The target was a SpoIIAA family protein from Reinekea.

Target sequence: MSQAEGAMSDVTVVVLPPRFDFQHHVVFTASYENFIANPTSSTLQLNFAQVTYLDTSALGMLMLLAKKNSASNASAGLVIVGAFGSCREMLEIANMSSYFDIR

Starting nanobody, numbered sequentially along the chain: EVQLVESGGGLVQPGGSLRLSCAASGFILDFFLIAWFRQAPGKEREGVSGIRPGAGSTYYADSVKGRFTISSDNAKNTVYLQMNSLRPEDTAVYYCARGVGRRDLWSSPEYYTYWGKGTLVTVSS

Structure prediction before any mutation:
Amino acid sequence: MSQAEGAMSDVTVVVLPPRFDFQHHVVFTASYENFIANPTSSTLQLNFAQVTYLDTSALGMLMLLAKKNSASNASAGLVIVGAFGSCREMLEIANMSSYFDIR
Amino acid sequence: EVQLVESGGGLVQPGGSLRLSCAASGFILDFFLIAWFRQAPGKEREGVSGIRPGAGSTYYADSVKGRFTISSDNAKNTVYLQMNSLRPEDTAVYYCARGVGRRDLWSSPEYYTYWGKGTLVTVSS
């Protein structure tokens, strides 16, 4: 490989609450804002494993993260894990896979 | 569904040029890291060039710097690899891949989860 740094498991995780909606706007923004400004890992992983409810406001919050990240010089990888049931369907219907690697 | 389809490979003489295309579907280029890898017979797959279109960042293996140029066209959702001054050692199957890593990890194949089927480039007199 041409790279010398080699940080293979370099992931930052944000665990989302069971109900992810606009009430969490401030906390969610705070959870990723420093990472976007000064990435400490190659990926930011949003863990949806506890999420049983999300709405259109939550989708807007995710879109805002994606736009801020893509505009940054370092642009980290954005990953969603653990989404299930109607929340998974909502992410798919909203085409969040266009902006996030949904696993 | 995420798909990556390579085209533009072929037989070319040393010193010649080829342009490879990677047509992407199921995602928006700006939000991902896209790279070309190549694999010659009996060798490990190696990173050739990468691009993060949203950040405007490009990356190159030392062996291809100055000869290859990676670019993207968001309207066509396509990444290109312009290969100039080709040498016999550039002979390989070239793969397009989508990853989630940053620029400093662009050449590590383990950070790429979606791969095209590849296009063969043969450089021979």
């Amino acid at each position: 490989m041409s790279q010398a740094e080699g940080a293979m498991s370099d992931v930052t995780v944000v665990v989302l609450p069971p109900r992810f909606d606009f009430q969490h706007h401030v906390v969610f923004t705070a959870s990723y804002e420093n990472f976007i400004a000064n990435p400490t890992s190659s990926t930011l992983q949003l863990n949806f494993a506890q999420v049983t409810y999300l709405d259109t406001s939550a989708l807007g919050m995710l879109m805002l993260l994606a736009k801020k990240n893509s505009a940054s010089n370092a642009s980290a990888g954005l990953v969603i894990v653990g989404a299930f049931g109607s929340c998974r369907e909502m992410l798919e219907i909203a085409n969040m896979s266009s902006y996030f690697d949904i696993r | 569904e995420v798909q990556l389809v390579e085209s533009g490979g072929g037989l070319v003489q040393p010193g010649g040029s080829l342009r490879l295309s990677c047509a992407a579907s199921g995602f928006i280029l700006d939000f991902f890291l896209i790279a070309w890898f190549r694999q010659a017979p009996g060798k490990e797959r190696e990173g050739v060039s990468g691009i993060r279109p949203g950040a405007g960042s490009t990356y190159y293996a030392d062996s291809v710097k100055g000869r290859f140029t990676i670019s993207s066209d968001n309207a066509k959702n396509t990444v290109y690899l312009q290969m100039n001054s080709l040498r016999p050692e550039d002979t390989a199957v070239y793969y397009c891949a989508r990853g989630v890593g940053r620029r400093d990890l662009w050449s590590s194949p383990e950070y790429y989860t979606y791969w095209g089927k590849g296009t063969l480039v043969t450089v021979s007199s």

All structures and outcomes were computed rather than measured, with each effect judged by comparing the scores of predicted interfaces.

## Mutant 1: F27Y

F27Y ranked lower than the starting design, which remained the running best. The binder's Phe27, in CDR1, had only grazed the target's Ser97 and Ser98, yet adding a hydroxyl to its ring left the model without a reliable binding arrangement. Such faint contacts did not explain the loss.

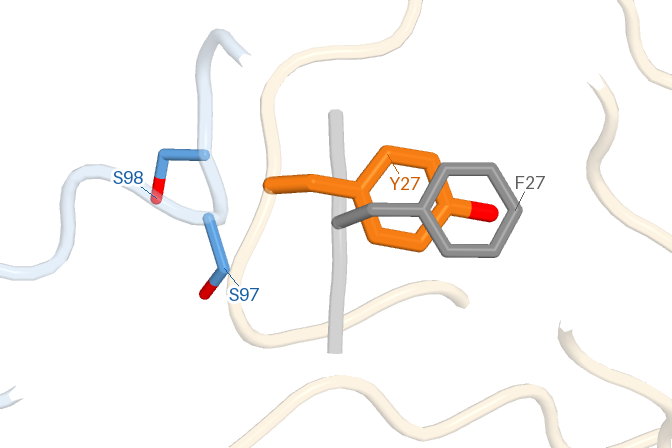
F27Y beside target Ser97 and Ser98, with the old side chain in gray, the new one in orange and target residues in blue. The close-ups each come from a single predicted structure, whose polar contacts are dashed; the description keeps to bonds found in a majority of the models.

## Mutant 2: T113N

T113N brought a predicted gain and became the running best. In CDR3, Thr113 had lain at the fringe of the target's Asp101 and Arg103, whereas asparagine formed a hydrogen bond to Asp101. Its amide, a good donor for a carboxylate, probably outweighed the packing lost between binder Val100 and target Val79.

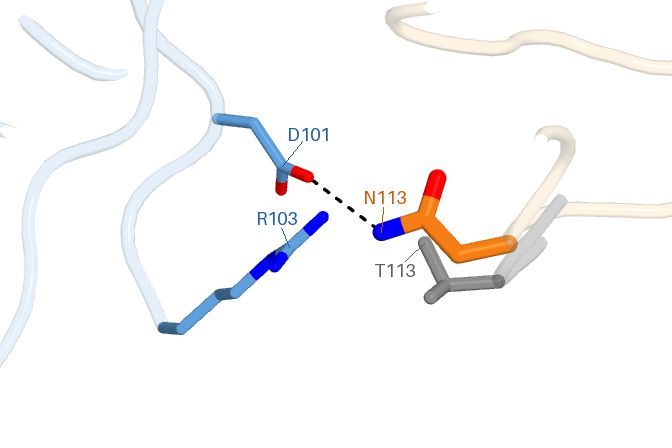
T113N with target Asp101 and Arg103.

## Mutant 3: R98N

With R98N, the design was far less likely to bind, by the model. The binder's Arg98, at the base of CDR3, had formed a salt bridge with target Asp101, and the mutant could not be placed with confidence. Short, neutral asparagine presumably offered neither the reach nor the charge for this pairing.

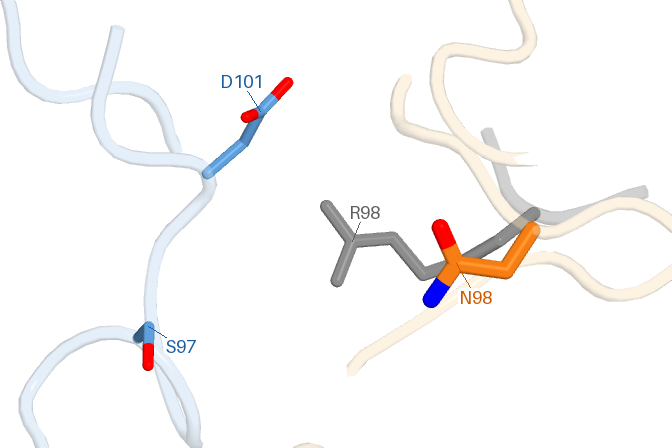
R98N with target Ser97 and Asp101.

## Mutant 4: Y111H

Y111H ranked about level with the running best and was not kept. Tyrosine and histidine at this CDR3 position both made only marginal contact with the target's Asp10 and Ser42, which suggested that little depended on the choice of ring at this stage.

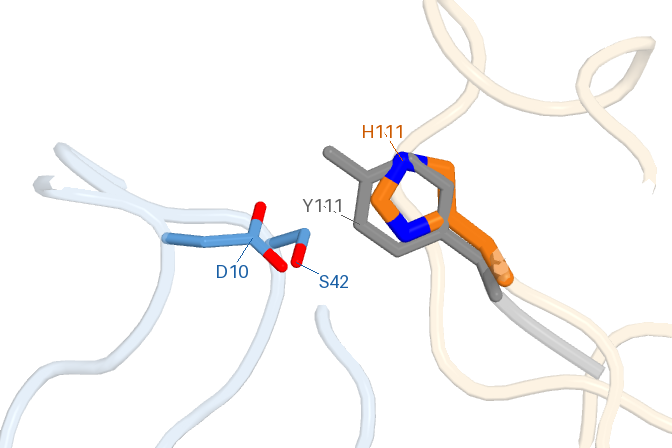
Y111H with target Asp10 and Ser42.

## Mutant 5: F31V

Predicted affinity decreased sharply with F31V. In CDR1, Phe31 had rested against the target's helical residues Ala66, Lys67, Ser70 and Tyr99, and with valine no dependable complex emerged. A small, branched side chain probably could not cover the surface spanned by an aromatic ring.

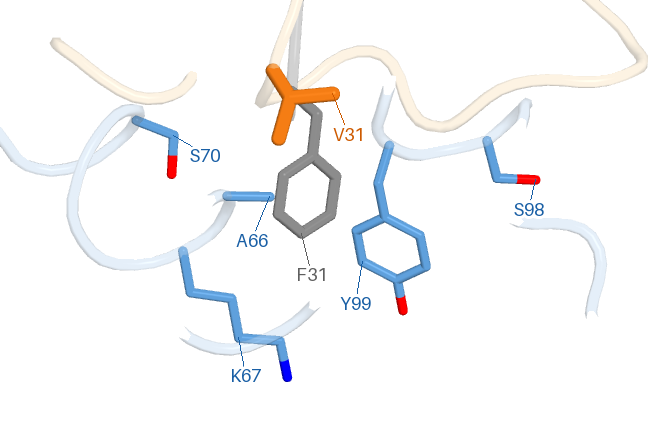
F31V with target Ala66, Lys67, Ser70, Ser98 and Tyr99.

## Mutant 6: R103K

R103K left the score essentially unchanged and was set aside. The binder's Arg103, in CDR3, had hydrogen-bonded to the backbone of target Asn73, while lysine found no lasting partner. That bond to a loop therefore appeared to contribute little.

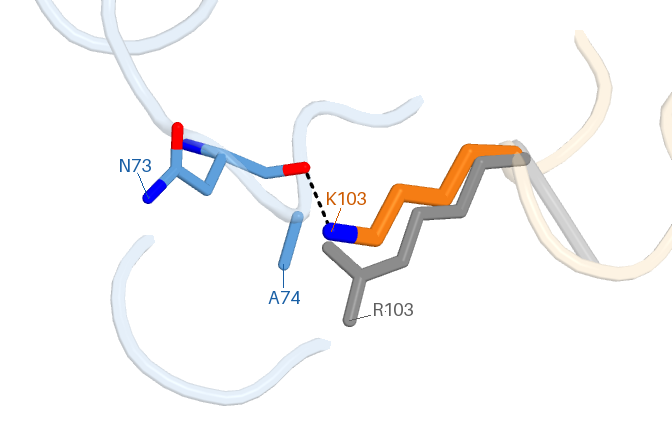
R103K with target Asn73 and Ala74.

## Mutant 7: R98K

R98K was inferior to the running best by the score. Lysine preserved the charge that binder Arg98 had brought to its salt bridge with target Asp101, but the binder's placement again became uncertain. The loss was smaller than with asparagine, suggesting that charge helped but that arginine's longer reach and flat guanidinium group also mattered.

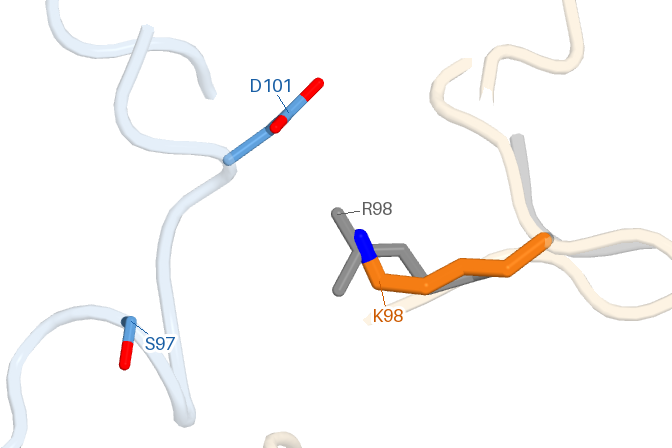
R98K with target Ser97 and Asp101.

## Mutant 8: F32L

F32L caused a large predicted loss. Phe32 of CDR1 had lain along the target's Ser98, Tyr99, Phe100 and Asp101, and the leucine mutant had no well-defined docking arrangement. Since leucine is also hydrophobic, this stretch seemed to need the breadth and flatness of the ring.

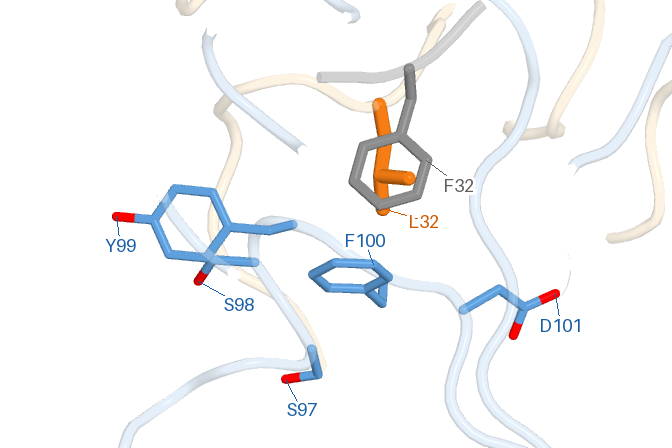
F32L with target Ser97, Ser98, Tyr99, Phe100 and Asp101.

## Mutant 9: A55Y

The A55Y mutant ranked below the running best. Ala55, in CDR2, had shared a main-chain hydrogen bond with target Ser70. Tyrosine instead lay against target Ala71, Ser72 and Asn73 and hydrogen-bonded to Asn73, while binder Arg102 lost contact with target Ser41. The new contacts apparently did not repay the loss of the close backbone pairing.

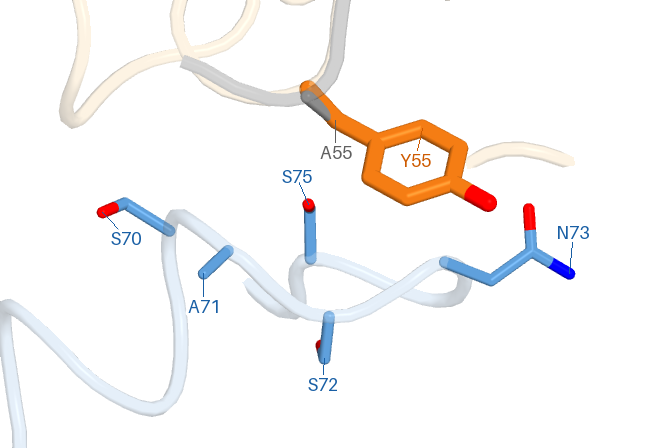
A55Y with target Ser70, Ala71, Ser72, Asn73 and Ser75.

## Mutant 10: F27L

By the model, F27L made the design less likely to bind. As with tyrosine, the light contact of binder Phe27 with target Ser97 and Ser98 gave way to an uncertain complex. Phenylalanine may have served mainly to hold CDR1 in shape, although the contacts could not establish this.

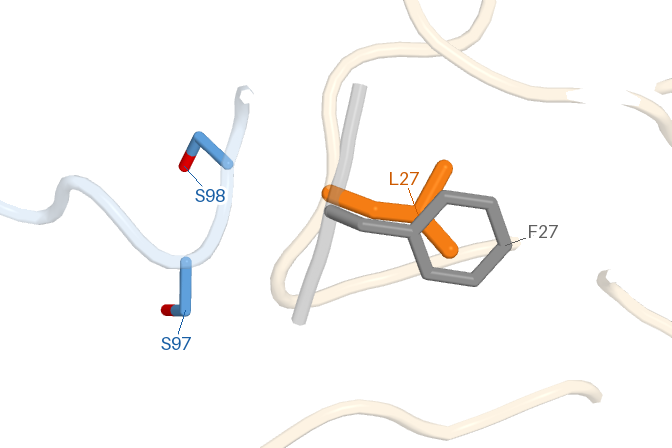
F27L with target Ser97 and Ser98.

## Mutant 11: F31Y+V100F+Y114H

F31Y+V100F+Y114H was superior by the score, and all three replacements entered the running best. In CDR1, Tyr31 retained the ring's packing against target Ala66, Lys67, Ser70 and Tyr99. In CDR3, Val100 had contacted target Thr43, Gly77 and Asp101, with a main-chain hydrogen bond to Gly77, but phenylalanine kept only the packing on Thr43. His114, like the tyrosine before it, merely brushed target Asp101.

Elsewhere, binder Arg102 and Arg103 settled against target Ala76 and Asn73, respectively. A subtly repositioned CDR3 may have helped, but the gain could not be assigned to any one replacement.

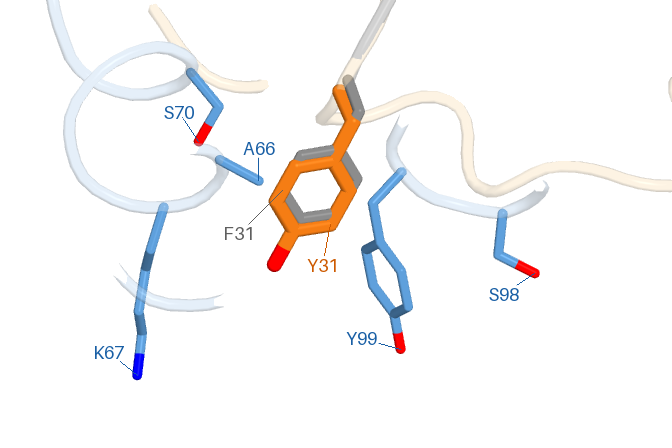
F31Y with target Ala66, Lys67, Ser70, Ser98 and Tyr99.

## Mutant 12: G54A

G54A produced a predicted loss. Gly54 of CDR2 had skimmed target Ser70 and Ala71. Alanine skimmed only Ser70, and the neighbouring binder Ala55 lost its backbone hydrogen bond to that residue. Glycine's conformational freedom probably allowed the loop to make this bond, which had also disappeared with A55Y.

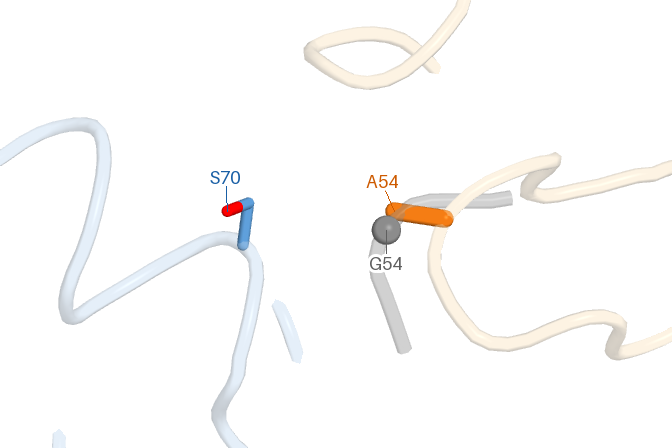
G54A with target Ser70.

## Mutant 13: L105N

Predicted affinity increased greatly with L105N, which became the running best. Leu105 in CDR3 had scarcely reached target Ser42, whereas asparagine hydrogen-bonded to it. A polar amide probably suited this polar loop better than a largely unused hydrophobic side chain. The gain came even though binder Arg103 no longer packed against target Asn73.

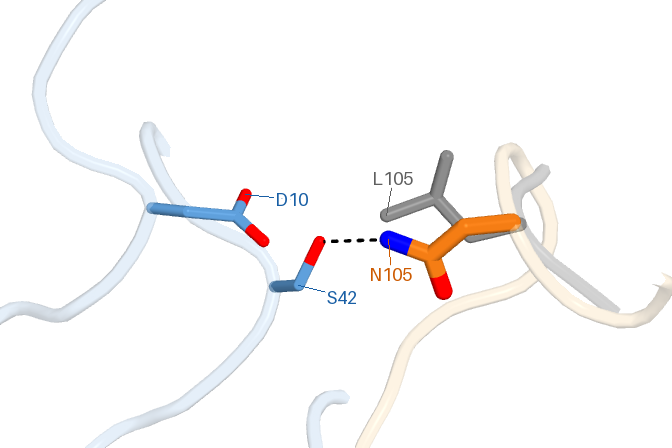
L105N with target Asp10 and Ser42.

## Mutant 14: F27Q

F27Q ranked far lower than the running best. Binder Phe27 by then packed against target Ser98, and with glutamine the model could not settle on a complex. Tyrosine, leucine and glutamine had all fared worse, consistent with a site that preferred a purely nonpolar aromatic ring, perhaps to support CDR1.

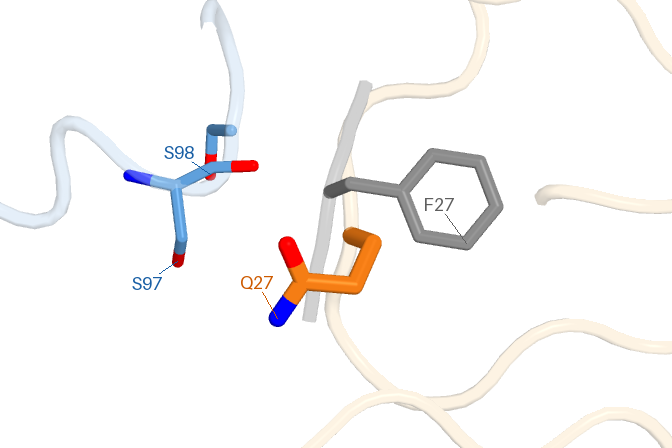
F27Q with target Ser97 and Ser98.

## Mutant 15: F100L

The F100L mutant was inferior by the score. In the running best, the backbone of binder Phe100 hydrogen-bonded to target Thr43; leucine instead packed against target Thr43, Gly77 and Val79. Binder Arg52 gained a hydrogen bond to target Ser75, and binder Arg102 exchanged target Pro39 and Ala76 for Ser41. The phenyl ring may thus have positioned CDR3 in a way that extra local packing could not replace.

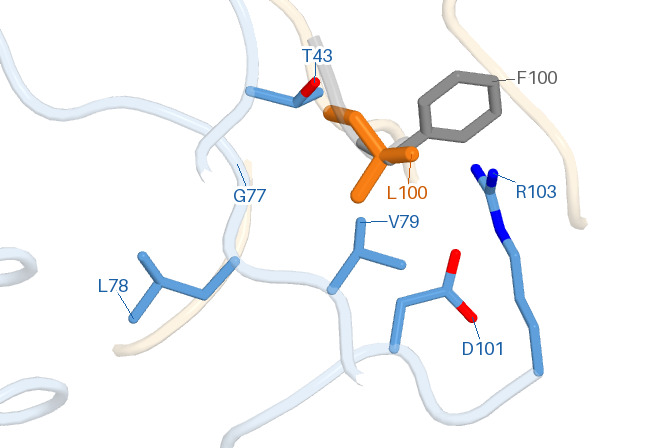
F100L with target Thr43, Gly77, Leu78, Val79, Asp101 and Arg103.

## Mutant 16: R52P

A large predicted loss followed R52P. Arg52 of CDR2 had lain against target Ser75 and hydrogen-bonded to the backbone of Ala76, while proline hardly met Ser75. Binder Ala55 also lost its backbone bond to target Ser70, although binder Arg102 gained contact with target Ser41. Proline removed a long hydrogen-bond donor and may also have distorted the loop.

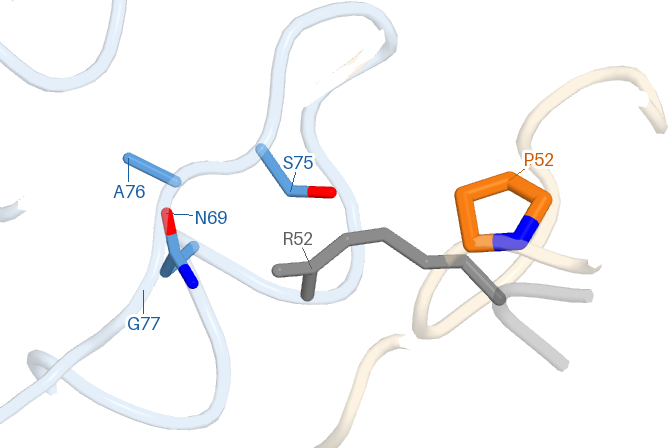
R52P with target Asn69, Ser75, Ala76 and Gly77.

## Mutant 17: D30L+R52S+F100Y

D30L+R52S+F100Y was much less likely to bind, by the model. In CDR1, Leu30 only grazed target Ser70, as aspartate had. In CDR2, Ser52 kept none of arginine's contacts with target Ser75 and Ala76. In CDR3, Tyr100 packed against target Thr43 and Gly77 in place of the backbone bond to Thr43.

Binder Phe32, Arg102 and Tyr111 also lost interactions with target Asp101, Ala76 and Asp10, respectively. Removing Arg52 was a plausible contributor, given the result with proline, but the three effects could not be separated.

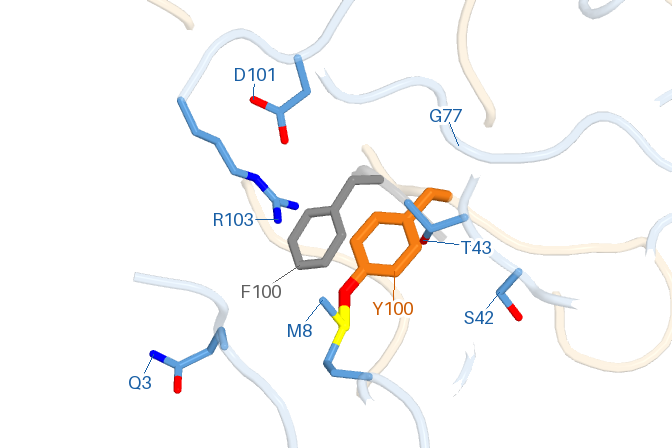
F100Y with target Gln3, Met8, Ser42, Thr43, Gly77, Asp101 and Arg103.

## The final design and the target's preferences

The best design overall was mutant 13, carrying F31Y+V100F+L105N+T113N+Y114H. It ranked far higher than the starting nanobody, and its interface was predicted with confidence.

Final sequence: EVQLVESGGGLVQPGGSLRLSCAASGFILDYFLIAWFRQAPGKEREGVSGIRPGAGSTYYADSVKGRFTISSDNAKNTVYLQMNSLRPEDTAVYYCARGFGRRDNWSSPEYYNHWGKGTLVTVSS

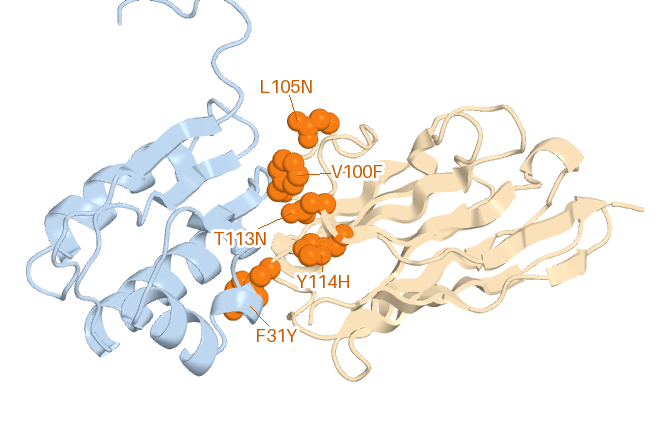
The final complex, with the target in pale blue, the binder in pale orange and side chains that differ from the start as orange spheres.

The predictions favored aromatic CDR1 side chains against the target's helical surface: Phe27 at Ser98, tyrosine or phenylalanine at position 31 across Ala66, Ser70 and Tyr99, and Phe32 along Ser98 to Asp101. Binder Ile28, never varied, added packing and a backbone bond to target Ser98.

The polar parts of the target favored well-placed hydrogen-bonding partners. Target Asp101 was best served by binder Arg98 together with Asn113, target Ser42 by binder Asn105, and target Ser75 and Ala76 by binder Arg52. Small residues, Gly54 and Ala55, appeared to preserve the backbone pairing of CDR2 with target Ser70. In CDR3, phenylalanine was preferred to leucine at position 100, beside target Thr43, while positions 103 and 111 tolerated the conservative replacements tried.

The predictions argued against removing the CDR1 rings, adding a hydroxyl at position 27, replacing Arg52 or Arg98, and enlarging positions 54 or 55. Extra packing was not favored where it came at the expense of a backbone hydrogen bond, unless other changes compensated.